Side-chain swaps in an antibody against the RSC2 BAH domain

The target is the BAH domain of RSC2, a subunit of the RSC chromatin-remodeling complex of Saccharomyces cerevisiae. The site centres on a loop of mixed charged and hydrophobic residues, together with nearby strands.

Target sequence: ISYHVGDWALLRNQNDPQKPIVGQIFRLWKTPDGKQWLNACWYYRPEQTVHRVDRLFYKNEVMKTGQYRDHLVSNLVGKCYVIHFTRYQRGNPDMKLEGPLFVCEFRYNESDKIFNKIR

Starting antibody Fv: VH: QVQLVQSGAEVKKPGASVKVSCKASGYTFTSYGINWMRQAPGQGLEWMGWIDPGKGLPTYADKFQGRVTFTLDTSISTAYMELSRLRSDDTAVYYCAREDKIDDNTYIGFGIWGQGTLVTVSS VL: DVVMTQSPLSLPVTLGQPASISCRSSQSLLFSNGNTYLHWYLQKPGQSPQLLIYLASNRASGVPDRFSGSGSGTDFTLKISRVEAEDVGVYYCMQNLQLPFTFGQGTKLEIK

This is the structural model for those sequences.
């Protein structure tokens, strides 16, 4: 399996191995010691946000964050796909995916605990 | 004009079921939660639970868990509440209400209510 | 469950005089975003409830200036500066911070 800039991927989550980190790859590079690195924009699952008790989420909804984090490429555990809510409303393509599908409608600001709609 | 219009009064025997409809108009049905309340004669309001018409699953108050079901028909902008195994103490006016919001982060309570549906349970 | 306790339960008032209704919650209704999830409703005789005050102190659309809400944390007050005949009914406080959402017992306002 090969990964490219712009791909959505699942990353090892040391705190909860059953819930991998959802990220979009923004950069790939190799350091002189031979280690391979990536930088990913993190997407939060609902349980990673502070929200009202009656805020419901779409099945497999994730929120885009401003968290860009470096990971070893060895921390990749698989591909995933994130469809923005606008595309989701037009109907998902009926094609076989090699990983889970997530829906994103909001950016989550962790400092202010606010959801902002992504246009 | 934003409104919720409920189905008419019902008379039921103990052990039966009742299904109350709540038809929404004047707004985008899938954008606001529908809450269900009841009010026994001469008594206060009691929240039964809610459903998000756009996002899926209902939430029921523990007291009604196992006896109440919330459903939808989004093609006609209608929510339904079904209460089973009726008892005489289920006699009440049942209300649907829309939970209003001023933005995607700020919910402001029940701004639009249906007219109420009297359900009488008597032997 | 968050218990909402209103007082008084019965409130006879002379037309043109002020009225005050208290609501106390068993837990703070302050959320981490700074909002206080306490709301007031009026149910006039034979009618559905209507929203009067949201988030403790904000008047809902179309609600006259004589209605005001105040309070924070666990103690809340609804005031009517000059009671009119149309204000007759049952007033409820309600919290929607924690499930289940809960109402106070109601305060019946009547004209003497």
């Amino acid at each position: 399996i090969s990964y490219h800039v712009g791909d959505w991927a699942l990353l090892r989550n040391q705190n909860d191995p059953q819930k991998p980190i959802v990220g979009q790859i923004f950069r790939l590079w190799k350091t002189p010691d031979g280690k391979q690195w990536l930088n990913a924009c993190w997407y939060y699952r609902p349980e990673q946000t502070v929200h009202r008790v009656d805020r419901l989420f779409y099945k497999n909804e994730v929120m885009k964050t401003g968290q860009y984090r470096d990971h070893l490429v060895s921390n990749l555990v698989g591909k995933c796909y994130v469809i923005h809510f606008t595309r989701y409303q037009r109907g998902n393509p009926d094609m076989k995916l090699e990983g889970p599908l997530f829906v994103c409608e909001f950016r989550y600001n962790e400092s202010d605990k606010i959801f902002n709609k992504i246009r | 004009q934003v409104q919720l219009v409920q189905s008419g009064a019902e008379v039921k025997k103990p052990g039966a079921s009742v299904k109350v409809s709540c038809k929404a108009s004047g707004y985008t049905f899938t954008s606001y939660g529908i809450n269900w309340m009841r009010q026994a004669p001469g008594q206060g309001l009691e929240w039964m639970g809610w459903i998000d018409p756009g996002k899926g699953l209902p939430t029921y108050a523990d007291k009604f868990q196992g006896r109440v079901t919330f459903t939808l028909d989004t093609s006609i902008s209608t929510a339904y509440m079904e209460l089973s195994r009726l008892r005489s103490d289920d006699t009440a006016v049942y209300y649907c209400a829309r939970e209003d919001k001023i933005d995607d982060n700020t919910y402001i309570g029940f701004g639009i209510w249906g007219q109420g549906t009297l359900v009488t349970v008597s032997s | 469950d968050v218990v909402m306790t209103q007082s008084p339960l019965s409130l006879p008032v002379t037309l043109g005089q002020p009225a005050s209704i208290s609501c106390r919650s068993s837990q703070s209704l302050l959320f981490s975003n700074g909002n206080t999830y306490l709301h007031w409703y009026l149910q006039k005789p034979g009618q559905s409830p209507q929203l009067l005050i949201y988030l403790a102190s904000n008047r809902a659309s179309g609600v006259p200036d004589r209605f005001s809400g105040s309070g924070s944390g666990t103690d809340f007050t609804l005031k009517i500066s000059r009671v009119e005949a149309e204000d007759v009914g049952v007033y409820y406080c309600m919290q929607n911070l924690q499930l289940p959402f809960t109402f106070g017992q109601g305060t019946k306002l009547e004209i003497k």

All structures and binding effects described here come from computation, not from experiment. Numbering runs sequentially along each chain, without a standard antibody scheme. Each step is built on and compared with the parent sequence, the best design so far.

Were the binder to carry heavy-chain T59M, how would it fare against the parent sequence? Likely on par. Neither threonine nor methionine at this CDR-H2 position keeps a steady hold on the target, which may explain the indifference. The swap is not kept.

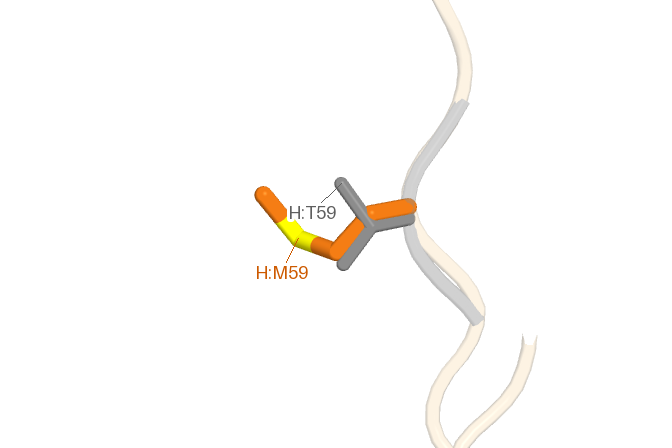
Heavy-chain T59M is overlaid on the new pose, old side chain gray and new orange, with no target residue (blue in other close-ups) near enough to draw. Dashes in these pictures mark polar contacts in a single prediction; the discussion ignores those that don't recur across predictions.

Is heavy-chain N105F + light-chain F31A favourable or unfavourable for binding? Strongly unfavourable, by prediction. In the parent, heavy-chain N105 in CDR-H3 rests against target I114 and F115 and hydrogen-bonds to the latter's backbone, while light-chain F31 in CDR-L1 meets target H51 and R52. The variant has no reliable placement. Losing either the amide or the ring could be responsible, and both swaps are dropped.

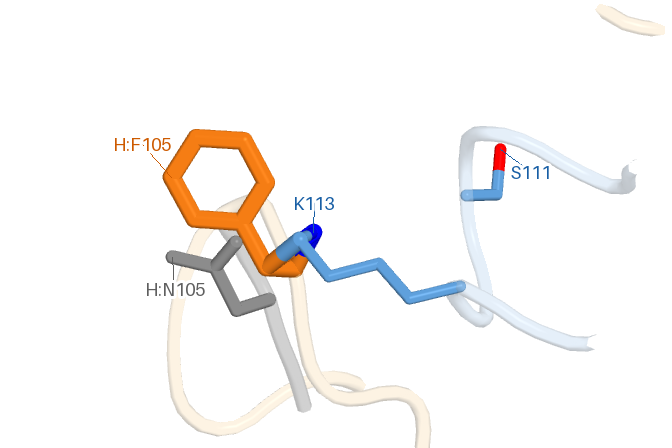
Heavy-chain N105F is shown near target S111 and K113, with the old binder overlaid on the new pose.

Does the heavy-chain K55F variant retain, exceed or fall short of the parent's binding? It is predicted to fall far short. The CDR-H2 lysine lies along target F57 and Y58, and with phenylalanine no convincing complex emerges. A rigid ring apparently cannot replace a flexible chain with a charged tip, even beside aromatic neighbours. Lysine stays.

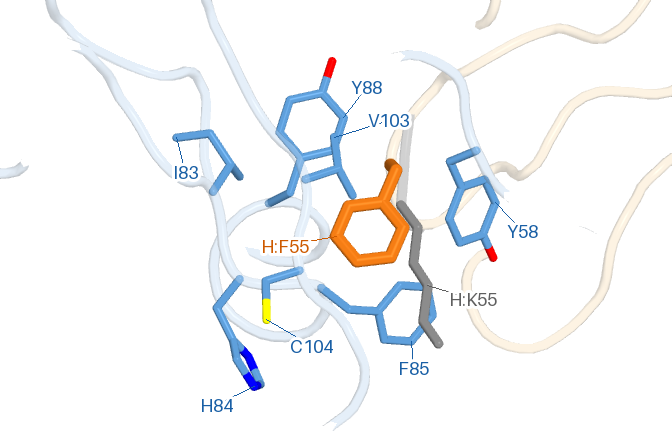
Heavy-chain K55F is overlaid on the new pose among target residues including Y58, H84, F85 and Y88.

Does heavy-chain I102K + N105D reduce affinity? Yes, predicted affinity drops sharply. Within CDR-H3, I102 has no lasting target contact, whereas N105 bonds to the backbone of target F115. Aspartate cannot donate a hydrogen bond as asparagine does, a plausible cost, but the pose is uncertain and the lysine may contribute. Neither is kept.

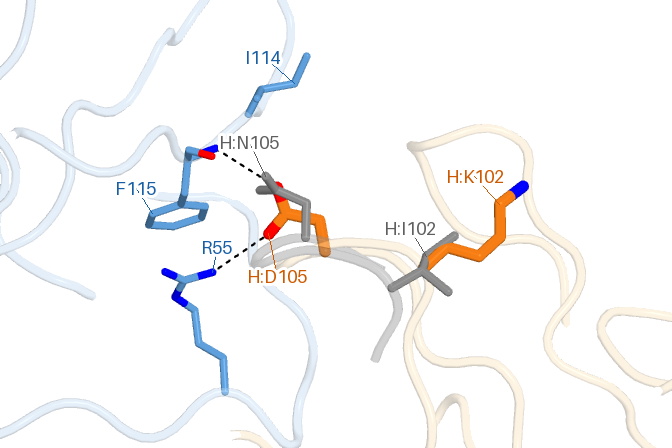
Heavy-chain I102K + N105D is shown with target R55, I114 and F115.

Say we put heavy-chain Y107A into the binder: gain, loss or no real change? No real change is predicted. The CDR-H3 tyrosine leans on target R52, which alanine only grazes. Meanwhile CDR-H2 trades contacts: heavy-chain D52 leaves target L56 and heavy-chain K55 leaves target F57, while heavy-chain G54, K55 and L57 engage target Y58, E61 and L56, respectively. These shifts may cancel out. The parent stands.

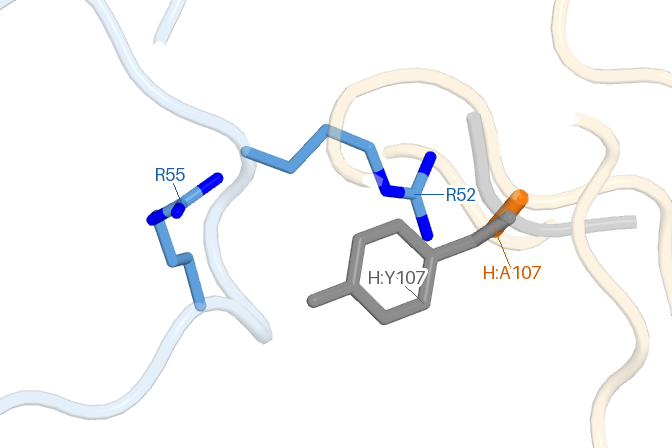
Heavy-chain Y107A is shown with target R52 and R55.

How would you characterise the effect of heavy-chain N105F + light-chain N96W? Very unfavourable to modelled binding. The first swap again removes the amide that bonds to target F115. The second puts a bulky ring in CDR-L3, where the backbone bonds to target R52. Without a dependable pose, the damage cannot be apportioned, and the pair is discarded.

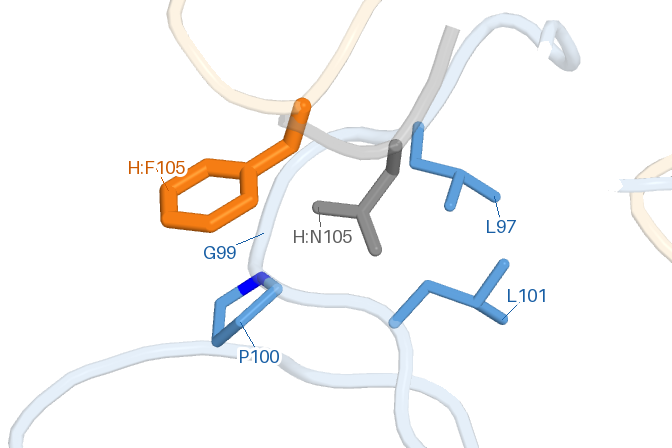
Heavy-chain N105F is overlaid on the new pose near target L97, G99, P100 and L101.

Were the binder to carry heavy-chain T59M + Y107A, how would it fare? Likely far better than the parent. Methionine now reaches target D54 and L56, while alanine scarcely brushes target R52. Heavy-chain G54 gains a backbone hydrogen bond to target Q89, heavy-chain K55 a salt bridge to target E61, and heavy-chain L57 a contact with target L56. Losses include the salt bridge from heavy-chain E99 to target R52.

Each swap looks neutral alone, so the benefit belongs to the combination. Perhaps removing the tyrosine lets the target settle within the methionine's reach. This becomes the parent sequence.

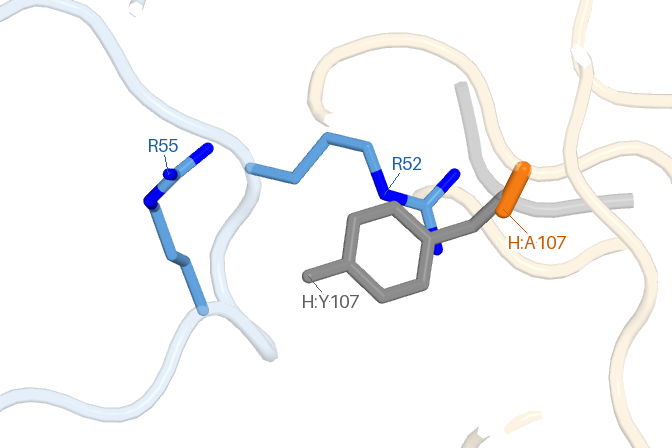
Heavy-chain Y107A is shown in the double variant beside target R52 and R55.

Is heavy-chain W50M favourable or unfavourable? Favourable, as computed. The CDR-H2 tryptophan contacts target D54 and L56. Methionine keeps only the former, and heavy-chain M59 loses its own contact with that aspartate. These losses do not explain the gain, though a slimmer, flexible side chain may fit more easily. The swap is carried forward.

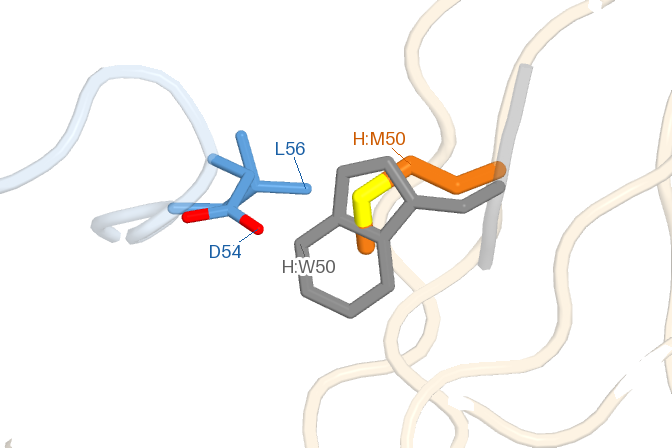
Heavy-chain W50M is shown with target D54 and L56.

Does heavy-chain M59Q + light-chain L99W retain, exceed or fall short of the parent's binding? It slightly exceeds it in the prediction. Glutamine only skims target L56, which heavy-chain M50 now contacts. In CDR-L3, tryptophan covers target V53 and D54, where leucine meets only the valine. The broader coverage may help, but neither swap is isolated here. Both enter the parent sequence.

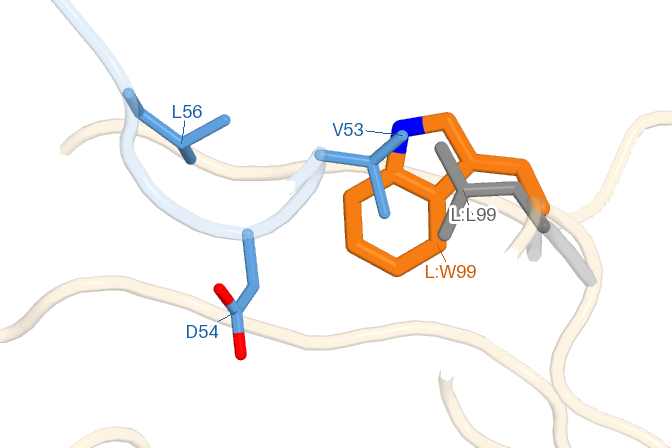
Light-chain L99W is shown with target V53, D54 and L56.

Does heavy-chain M50W + light-chain F101H reduce affinity? Yes, a large reduction is expected. Tryptophan adds contact with target D54 to that with target L56. In CDR-L3, histidine exchanges phenylalanine's packing against target V53 for a hydrogen bond to target D54, and CDR-H2 loses contacts with target F57, F85 and Q89. Restored bulk and lost hydrophobic contact could both matter. The parent stands.

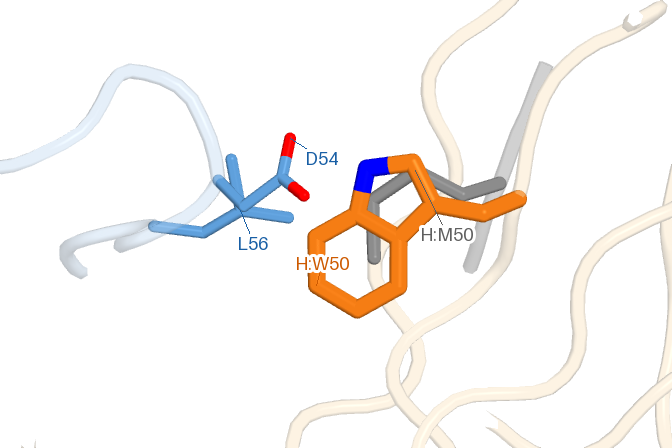
Heavy-chain M50W is shown with target D54 and L56.

Say we introduce light-chain F101S: gain, loss or no real change? A large predicted loss. Phenylalanine sits against target V53, and with serine the binder finds no well-defined position. As the histidine variant also suggests, this spot seems to need a substantial nonpolar side chain. Phenylalanine stays.

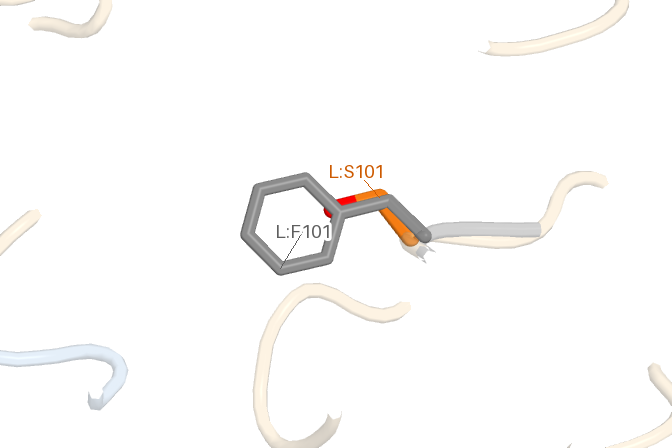
Light-chain F101S is overlaid on the new pose, with no target residue near enough to draw.

What effect does light-chain Y37L + N96T have? Predicted binding suffers. Leucine in CDR-L1 still meets target R52 as tyrosine does, and threonine hydrogen-bonds to that arginine in place of the old backbone bond. Farther away, heavy-chain contacts with target F85 and Q89 disappear, hinting that the binder sits differently despite similar local contacts. Neither swap is kept.

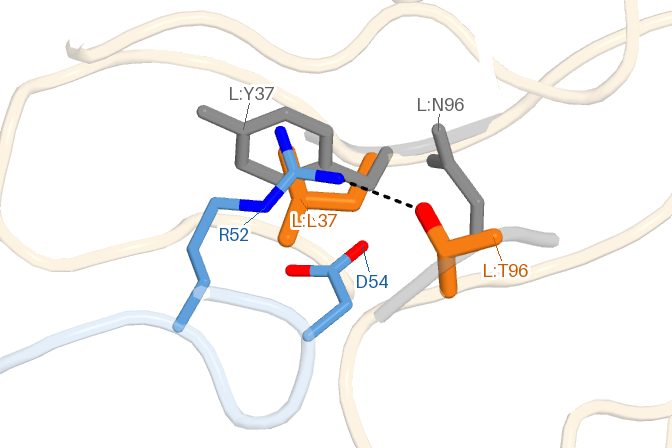
Light-chain Y37L + N96T is shown with target R52 and D54.

Were the binder to carry heavy-chain A107L, how would it fare? Likely far worse than the parent. Alanine lightly brushes target R52 and D54, whereas leucine presses against the arginine. CDR-H2 regains some starting contacts but lets go of target F85 and Q89. Leucine, like the original tyrosine, may obstruct the seating that alanine permits. Alanine stays.

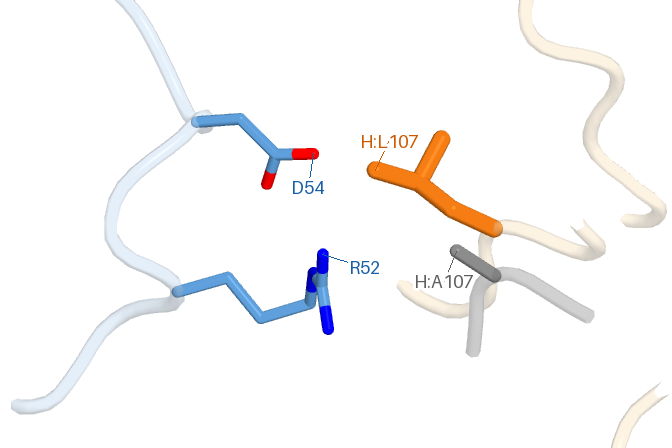
Heavy-chain A107L is shown with target R52 and D54.

Is light-chain N96Q + W99H favourable or unfavourable? Unfavourable, as modelled. Glutamine preserves the backbone bond to target R52, histidine still meets target V53, and both add hydrogen bonds to target D54. However, tryptophan's packing against that aspartate goes, as does the salt bridge from heavy-chain E99 to target R52, which the parent has regained. The new bonds may not repay those losses. The pair is dropped.

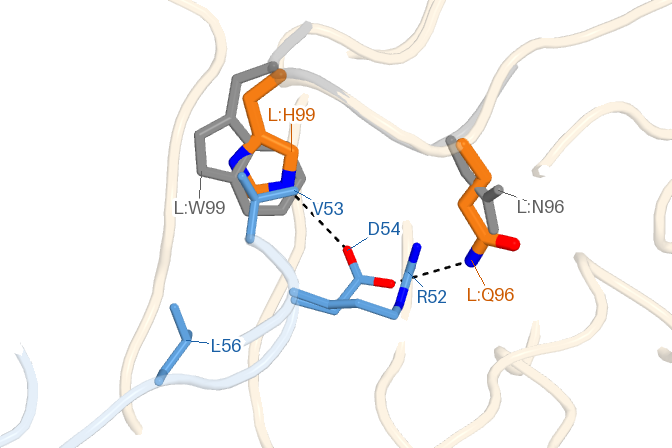
Light-chain N96Q + W99H is shown with target R52, V53, D54 and L56.

Does light-chain W99L retain, exceed or fall short of the parent's binding? It is expected to retain it. Leucine keeps the contact with target V53 and gives up target D54, which heavy-chain M50 picks up. The larger ring therefore seems dispensable, but the parent sequence is unchanged.

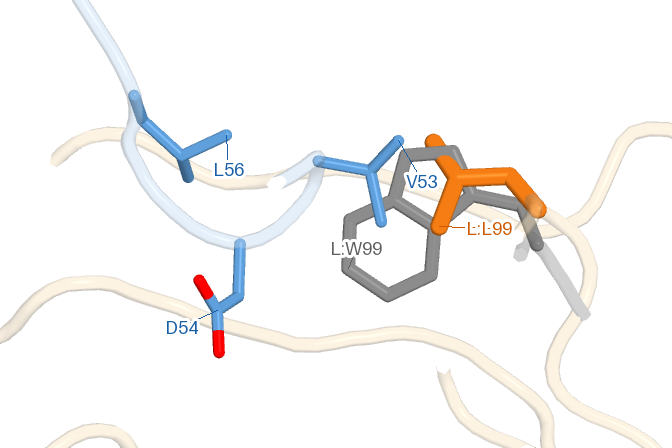
Light-chain W99L is shown with target V53, D54 and L56.

The best design overall carries heavy-chain W50M + T59Q + Y107A and light-chain L99W, and is predicted to bind far better than the start, with a confidently modelled interface.

Final sequence: VH: QVQLVQSGAEVKKPGASVKVSCKASGYTFTSYGINWMRQAPGQGLEWMGMIDPGKGLPQYADKFQGRVTFTLDTSISTAYMELSRLRSDDTAVYYCAREDKIDDNTAIGFGIWGQGTLVTVSS VL: DVVMTQSPLSLPVTLGQPASISCRSSQSLLFSNGNTYLHWYLQKPGQSPQLLIYLASNRASGVPDRFSGSGSGTDFTLKISRVEAEDVGVYYCMQNLQWPFTFGQGTKLEIK

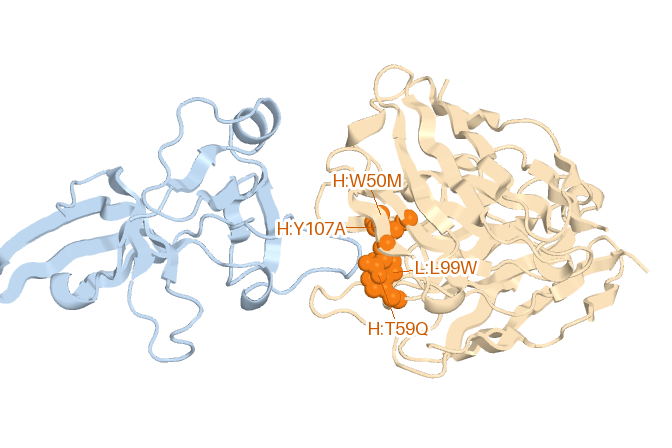
The whole final complex shows the target in pale blue and the binder in pale orange, with side chains that differ from the start as orange spheres.

The predictions favour a binder that surrounds the target loop from R52 to Y58. Target V53 suits hydrophobic partners: phenylalanine at light-chain 101, and tryptophan or leucine at light-chain 99. Target R52 is held by heavy-chain E99 and light-chain F31, Y37 and N96, while heavy-chain N105 offers an amide to the backbone of target F115. Of these, the light-chain trio and heavy-chain N105 are changed only in paired swaps, so their individual importance is uncertain.

In the heavy chain, the predictions favour lysine at 55 to reach target E61, methionine over tryptophan at 50 beside target L56, and alanine at 107 combined with methionine or glutamine at 59. They argue against phenylalanine at heavy-chain 55, renewed bulk at heavy-chain 107, polar residues at light-chain 101, and trading hydrophobic packing for extra hydrogen bonds to target D54.